Substitutions in a nanobody against a cyclophilin-like protein

The target is a cyclophilin-like domain-containing protein from Enterobacterales.

Target sequence: MKLKITINDNVLTATLNGSQASREFAGLLPLTLQLSDYAGEEKIGDLPARLSTADSPVGSAASKGDIMVFLPWGNLAIFYQAHGYVDGLIPLGRLDEPDALPLQPSSYPARFELAAAASLGSD

Starting nanobody, numbered sequentially along the chain: EVQLQASGGGLVQAGGSLRLSCAASRSLFDFPSMGWYRQAPGKQRELVASIFRDGGTLYPDSVKGRFAISRDNAENTVYLQMNSLKPEDTAVYYCNTLGPYYRYFWGQGTQVTVSS

Co-folded model of the target and the binder:
């Protein structure tokens, strides 16, 4: 399942992993989040609903480009650096091109939508 | 003051039950996540249960359905109810809290021993 992520003039795509949590995240779309830098390794934004992680491992490490939810705070996290294992950090998918993520320190709006629900500009 | 105090360990027969308690200072109790971990001799410390401020919980498959974590906000205390105990559950059990920047704060452990 593919996403389109629009940040100002930049359009990114991502691929969800098909877990229950990722399907429930897709069900919240379209969604605009304010993404803020966290710890110099990830961009985070609060989700409006709790995702079910019954079919997911209880935690995970993160790699560059991973899209995850952190259960204790209920936030979406998109990593641009690796991070070691954390309980409650649950994978949802990955950016298709991790280097396309804007890394400015200021927060920015990001619009998430299903790729099937949005026209990709390169038809 | 920053303290986590775990208690309630002991020796129990397989199939039995124990309830662990972890009293926390108010500041630690207000962190987003509190939990229980265990470590058997020669093994890595592993998650047993987590509870979030909003009441959400997280369990690994090895204890799901047998263990239940709960919190008492009036007493700043987290509990772990352990039922249907197995010899494989023998370990030192630690309570913790997960704070900002993924920082873990640990209490002293309490020994749980399950005899066959």
């Amino acid at each position: 399942m593919k996403l389109k992520i629009t940040i100002n003039d930049n359009v990114l795509t991502a691929t969800l992993n098909g877990s229950q949590a990722s399907r429930e995240f897709a069900g919240l779309l379209p969604l605009t989040l304010q993404l803020s830098d966290y710890a110099g390794e990830e961009k985070i934004g609060d989700l409006p609903a709790r995702l079910s992680t019954a079919d997911s491992p209880v935690g995970s490490a993160a790699s560059k480009g991973d899209i995850m939810v952190f259960l204790p705070w209920g936030n979406l996290a998109i990593f641009y650096q690796a991070h070691g294992y954390v309980d409650g950090l649950i994978p949802l998918g990955r950016l298709d091109e991790p280097d396309a993520l804007p890394l400015q320190p200021s927060s920015y709006p990001a619009r998430f939508e299903l790729a099937a629900a949005a026209s990709l500009g390169s038809d | 003051e920053v303290q986590l105090q775990a208690s309630g360990g002991g020796l129990v027969q397989a199939g039995g039950s124990l309830r662990l308690s972890c009293a926390a200072s108010r500041s630690l109790f207000d962190f987003p996540s509190m939990g229980w971990y265990r470590q058997a001799p020669g093994k890595q410390r592993e998650l047993v249960a987590s509870i979030f401020r909003d009441g959400g919980t997280l369990y690994p498959d090895s204890v799901k359905g047998r263990f239940a974590i709960s919190r008492d906000n009036a007493e700043n205390t987290v509990y772990l109810q352990m039922n249907s105990l197995k010899p494989e559950d023998t370990a030192v059990y630690y309570c913790n809290t997960l704070g900002p920047y993924y920082r873990y704060f640990w209490g002293q452990g309490t020994q749980v021993t399950v005899s066959s």

All structures here are computed, so read every binding effect as a prediction rather than a measurement.

The first trial makes Gly99Leu+Pro100Glu in CDR3, and the variant is predicted to bind more strongly than the starting design. Gly99 and Pro100 only graze the target, both at Trp73. Leu99 finds no steady partner, and Glu100 stays marginal. The changes lie elsewhere: binder Leu98 gains contact with target Pro72, and binder Tyr101 hydrogen-bonds to target Glu42, while binder Pro32 leaves target Pro72 and binder Tyr104 loses its hydrogen bonds to target Asp87. The pair may work indirectly by reshaping the loop. This variant becomes the template, the best design so far, on which further substitutions are made.

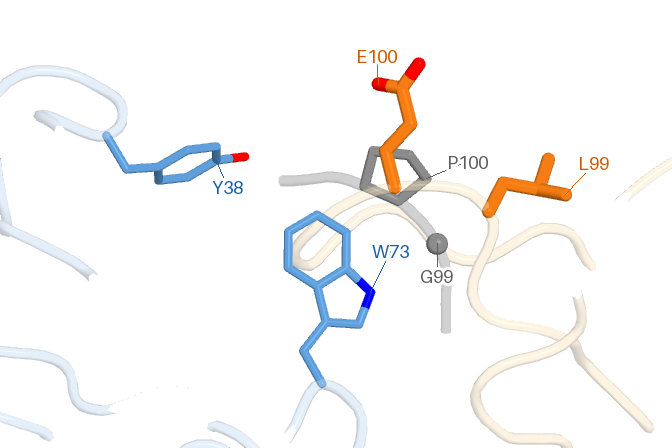
Gly99Leu+Pro100Glu near target Tyr38 and Trp73, with old side chains in gray, new ones in orange and target residues in blue. Each close-up shows one of several predicted models, with close polar atoms joined by dashes; the text counts only contacts that most of the models share.

Phe52Tyr+Leu58Ile, in CDR2, appears to impair predicted binding. Tyr52 meets target Arg50, Leu71 and Pro72 just as Phe52 does, and Ile58 keeps the contacts of Leu58 with target Val58 and Leu71. The contacts therefore do not explain the loss. The added hydroxyl or the shifted branch point may suit this largely nonpolar patch less well. The template stays.

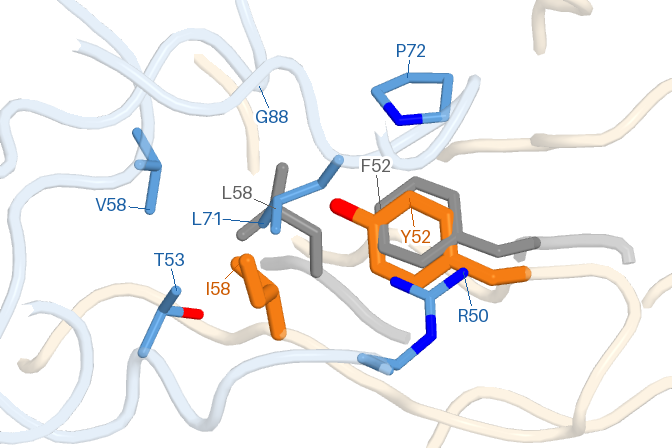
Phe52Tyr+Leu58Ile with target Arg50, Val58, Leu71 and Pro72.

According to the structural model, Tyr102Phe in CDR3 leaves binding about the same. Tyr102 lies against target Tyr38, His83 and Val86 and hydrogen-bonds to Glu42. Phe102 gives up that bond and the Tyr38 contact but adds target Phe70, Phe79 and Leu89. Extra hydrophobic contact seems to offset the missing hydroxyl, suggesting that the ring matters most. The template keeps Tyr102.

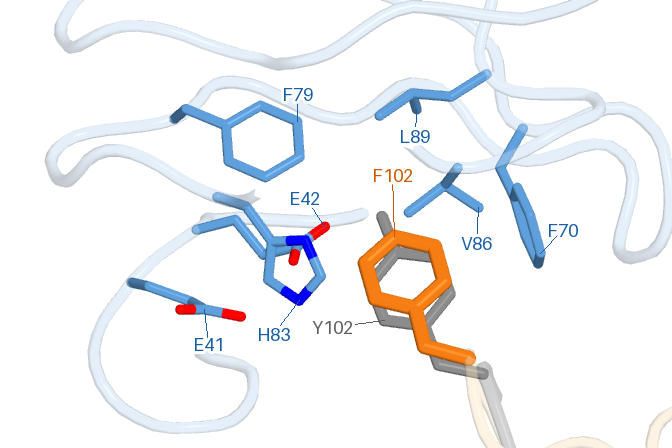
Tyr102Phe among target Glu42, Phe70, Phe79, His83, Val86 and Leu89.

Under the Phe52Trp variant, interaction with the target is expected to be disfavoured. Phe52 rests against target Arg50, Leu71 and Pro72, whereas the tryptophan variant cannot be placed reliably on the target. The larger indole may not fit a space that suits a phenyl ring, and Phe52 is retained.

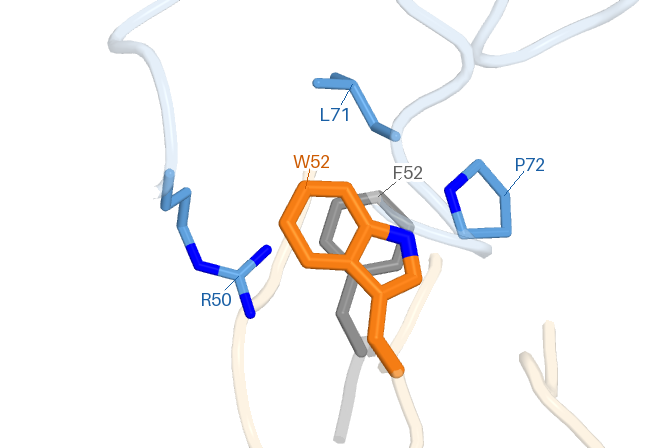
Phe52Trp beside target Arg50, Leu71 and Pro72.

In the Phe52Leu+Gly56Gln variant, predicted binding is far weaker than in the template. Leucine removes the flat ring that meets target Leu71 and Pro72. Glutamine adds a side chain where CDR2 glycine just brushes target Arg50, and it restricts the backbone. The modelled complex is uncertain, and either substitution could be responsible. Neither is kept.

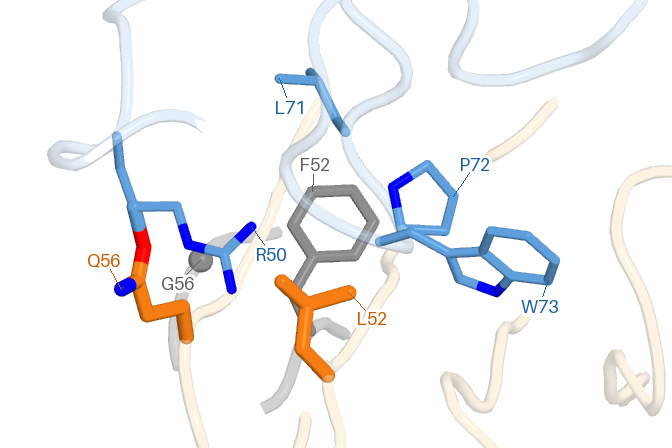
Phe52Leu+Gly56Gln near target Arg50, Leu71, Pro72 and Trp73.

Ser33Ile, in CDR1, appears to impair binding severely in the model. The small serine sits directly against target Pro72, and with isoleucine no dependable binding arrangement emerges. A nonpolar side chain might seem a good partner for proline, but there is probably too little room for this branched one. Ser33 stays.

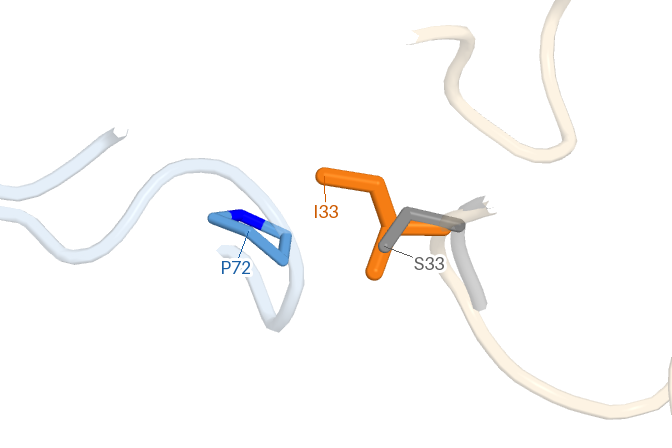
Ser33Ile beside target Pro72, with the variant laid onto the earlier design's pose.

According to the structural model, Leu58Asn decreases binding. Binder Leu58 covers target Val58 and Leu71, while Asn58 instead hydrogen-bonds to target Thr53. Framework Leu47 also loses contact with target Asp87, although binder Tyr102 and Tyr104 gain some contacts. An exposed hydrogen bond, competing with water, is probably poor compensation for the lost hydrophobic packing. The template is unchanged.

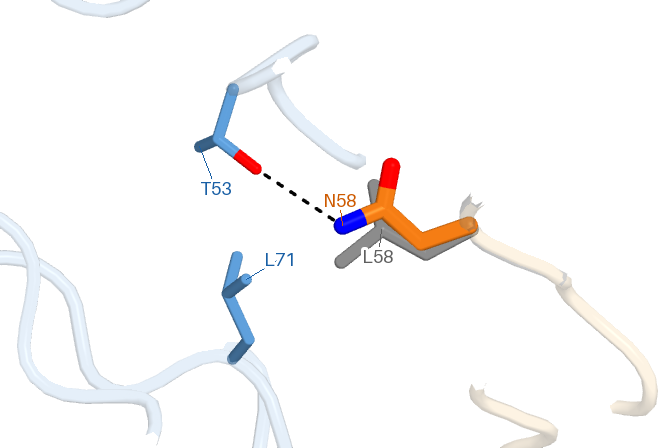
Leu58Asn near target Thr53 and Leu71, with the old binder laid onto the new pose.

With Tyr59Arg, the predicted interaction is essentially unaffected. Both side chains at this CDR2 position only skim target Val58, which may be why an aromatic ring can be exchanged for a positive charge with so little consequence. The substitution is not carried forward.

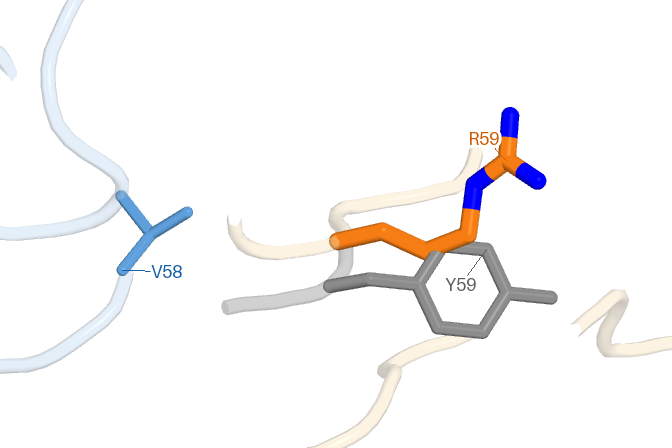
Tyr59Arg near target Val58.

In the Pro32Ala+Tyr59Met variant, modelled binding is stronger than in the template. CDR1 Pro32 contacts target Trp73, whereas Ala32 reaches both Trp73 and Pro72. Removing the proline ring may let the loop settle closer. Met59 is as peripheral to target Val58 as tyrosine is. The contacts point toward position 32, but the two effects cannot be separated, and both substitutions enter the template.

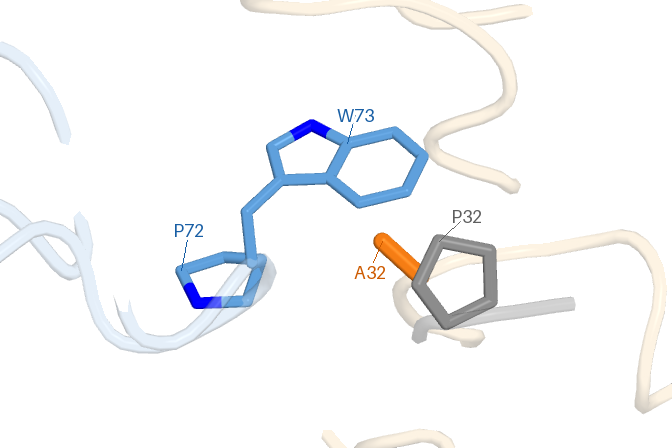
Pro32Ala against target Pro72 and Trp73.

Glu100Asp+Tyr104Val appears to weaken predicted binding greatly. In the template, both CDR3 residues are at the fringe, Glu100 near target Trp73 and Tyr104 near target Phe70 and Asp87. The variant has no trustworthy docked structure, and such light contacts hardly account for so large a loss. One or both residues may help shape the loop, and both are retained.

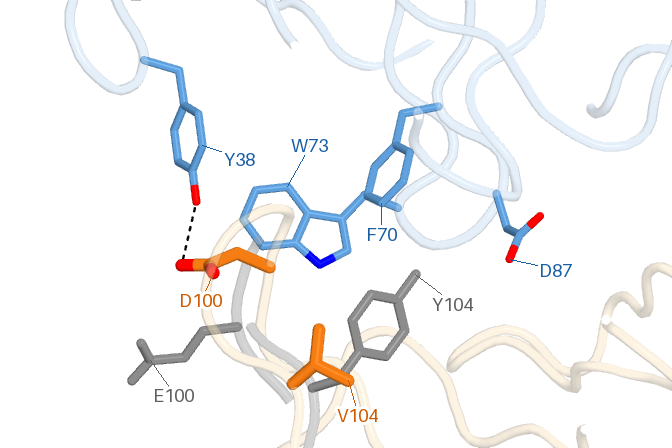
Glu100Asp+Tyr104Val with target Tyr38, Phe70, Trp73 and Asp87.

According to the structural model, Ser33Tyr+Arg53Trp sharply decreases binding. Tyr33 presses against target Pro72, which Ser33 touches only lightly in this template. In CDR2, a glancing contact of Arg53 with target Trp73 gives way to one of Trp53 with Pro72. Meanwhile, binder Ala32 loses both Pro72 and Trp73, and binder Leu47 loses target Asp87. The bulky rings may hold the nanobody away, which would agree with Ser33Ile, though Trp53 could share the blame. The pair is dropped.

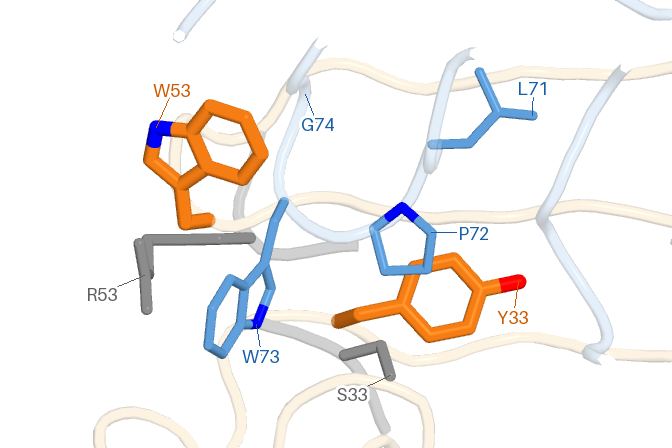
Ser33Tyr+Arg53Trp near target Leu71, Pro72 and Trp73.

Under Tyr101Ser, in CDR3, the interaction is predicted to be disfavoured. Tyr101 lies among target Tyr38, Glu42, Ile44, Phe70, Trp73 and Asn75, hydrogen-bonding to Glu42 and Asn75. Ser101 preserves the backbone hydrogen bond to target Tyr38 and adds another bond to that residue, but loses the rest. A hydroxyl alone seems unable to replace the ring's broad contact surface, so Tyr101 stays.

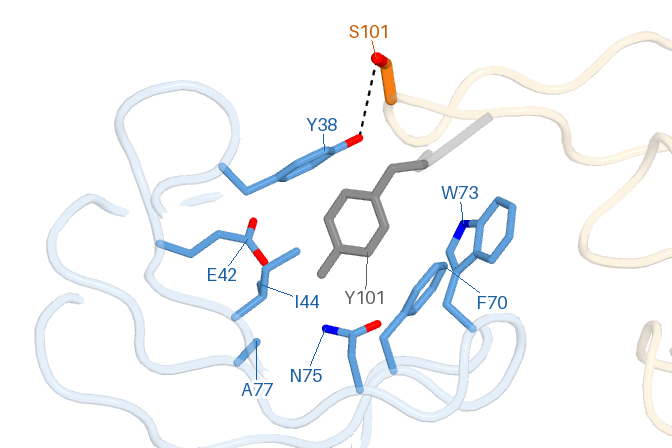
Tyr101Ser among target Tyr38, Glu42, Ile44, Phe70, Trp73 and Asn75.

In the Leu98Tyr+Leu99Phe variant, computed binding is much weaker than in the template. CDR3 Leu98 nestles against target Phe70 and Pro72, while Leu99 scarcely reaches target Trp73. With aromatic rings at both positions, the placement of the nanobody becomes doubtful. Crowding at position 98 is plausible but is not tested alone. Both leucines remain.

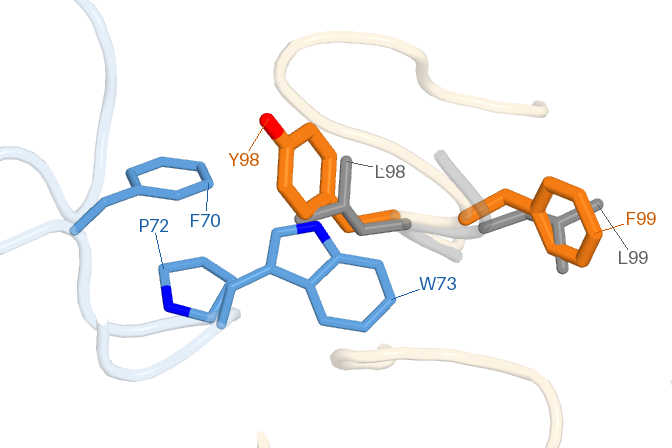
Leu98Tyr+Leu99Phe near target Phe70, Pro72 and Trp73.

Glu100Ile appears to impair binding in the model. Glutamate and isoleucine both make only fleeting contact with target Trp73, so the contacts offer no explanation. A branched, nonpolar side chain may be poorly suited to this edge of the CDR3 loop. The template stands.

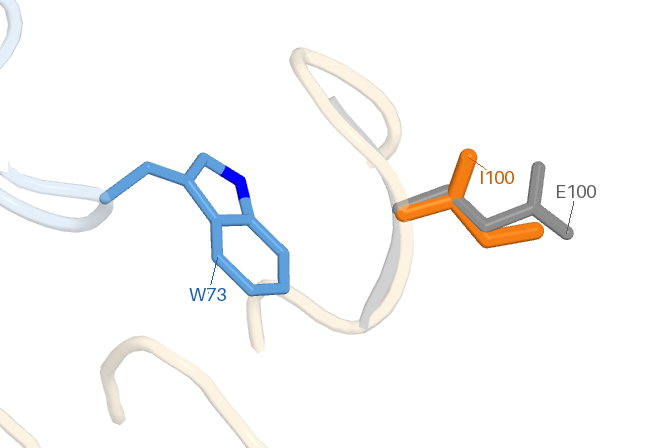
Glu100Ile near target Trp73.

According to the structural model, Glu100Pro increases binding. This restores the starting residue, exchanging a faint contact with target Trp73 for one with target Tyr38. Neighbouring binder Tyr101 gains target Ala39 but loses Phe70, Trp73 and its hydrogen bond to Glu42, so added contact is an unlikely explanation. Proline may instead hold the backbone in a useful shape, as neither glutamate nor isoleucine would. The result also hints that Leu99 supplied the benefit in the first trial. Pro100 joins the template.

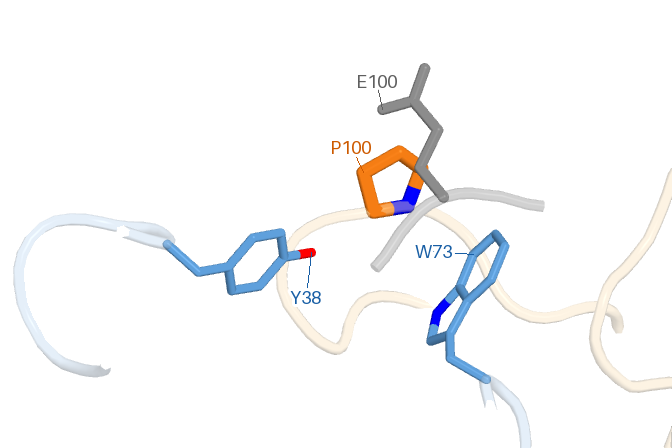
Glu100Pro near target Tyr38 and Trp73.

With Leu58Tyr+Tyr102Ser, the interaction is expected to be strongly disfavoured. Binder Leu58 contacts target Val58, and binder Tyr102 fills a site formed by target Tyr38, Glu42, Phe70, His83 and Val86, hydrogen-bonding to Glu42. The variant yields no convincing complex. Serine would leave much of that site empty, while tyrosine may be too large at position 58. Neither is adopted.

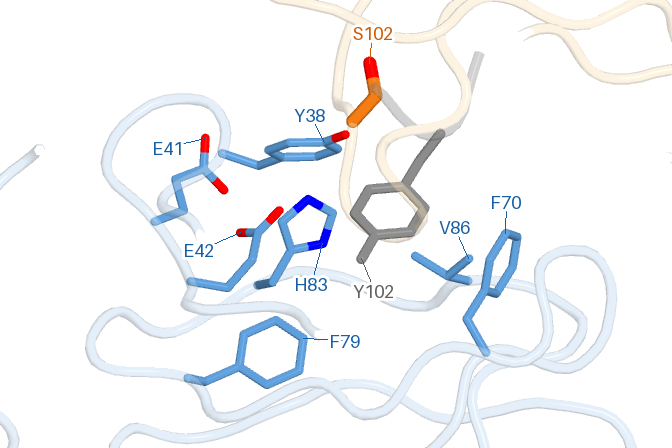
Tyr102Ser among target Tyr38, Glu42, Phe70, His83 and Val86.

In the Phe52Asp+Tyr102Pro variant, predicted binding is far weaker than in the template, and the modelled orientation is unreliable. Aspartate would put a charge where Phe52 meets nonpolar target Leu71 and Pro72. Proline would remove the ring from the site around target Phe70 and could distort CDR3. Either change might be enough, and the template stays.

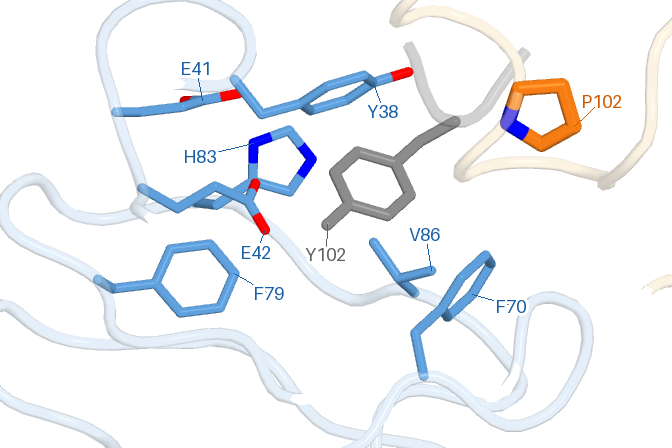
Tyr102Pro with target Tyr38, Glu42, Phe70, His83 and Val86.

Asp54Glu+Tyr102Val appears to reduce computed binding heavily, leaving no well-defined complex. CDR2 Asp54 forms a salt bridge with target Arg50, and glutamate keeps the charge but changes its reach. Valine is hydrophobic but probably too short to span target Tyr38, Phe70, His83 and Val86 as Tyr102 does. That reading fits the tolerance of phenylalanine, although Glu54 may contribute. Both substitutions are discarded.

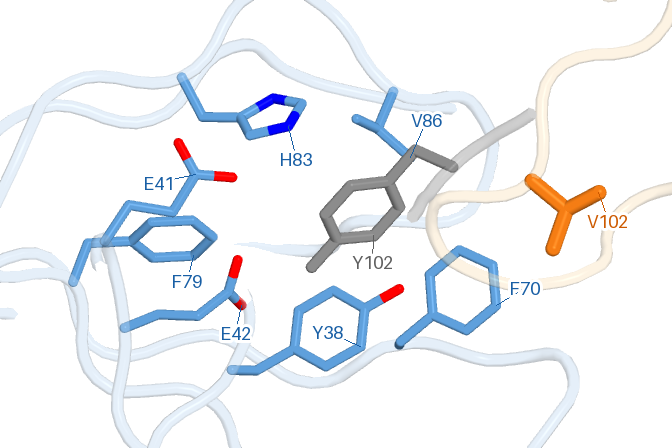
Tyr102Val beside target Tyr38, Glu42, Phe70, His83 and Val86.

The best design overall is the template established by Glu100Pro. It differs from the start by Pro32Ala+Tyr59Met+Gly99Leu and is predicted to bind far better, with a confidently modelled interface.

Its sequence is: EVQLQASGGGLVQAGGSLRLSCAASRSLFDFASMGWYRQAPGKQRELVASIFRDGGTLMPDSVKGRFAISRDNAENTVYLQMNSLKPEDTAVYYCNTLLPYYRYFWGQGTQVTVSS

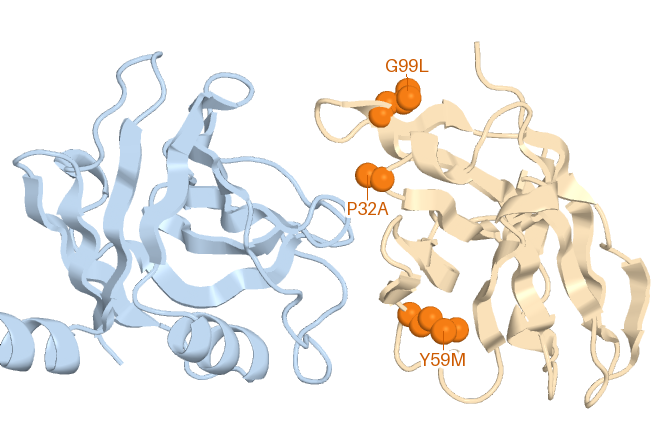
The whole final complex, with the target in pale blue, the binder in pale orange and side chains that differ from the start as orange spheres.

The predictions favour a binder with aromatic rings at CDR3 positions 101 and 102. Tyr101 lies along target Tyr38 and Ala39, while tyrosine or phenylalanine at 102 occupies the site around target Phe70, His83 and Val86. Around target Pro72, the preferred binder residues are the small Ala32 and Ser33, together with Phe52 and Leu98. Binder Leu58 and Leu47 provide nonpolar cover for target Val58. The best design also retains the salt bridge from binder Asp54 to target Arg50 and the hydrogen bond from framework Tyr37 to target Asp87, though neither is tested alone. Leu99 and Pro100 probably serve loop shape, and position 59 accepts varied side chains.

The models argue against extra bulk at binder positions 33 and 52, a polar replacement for Leu58, isoleucine at 100 and loss of the ring at 101. With less certainty, because the substitutions come in pairs, they also discourage an aromatic ring at 98 and nonaromatic residues at 52 or 102.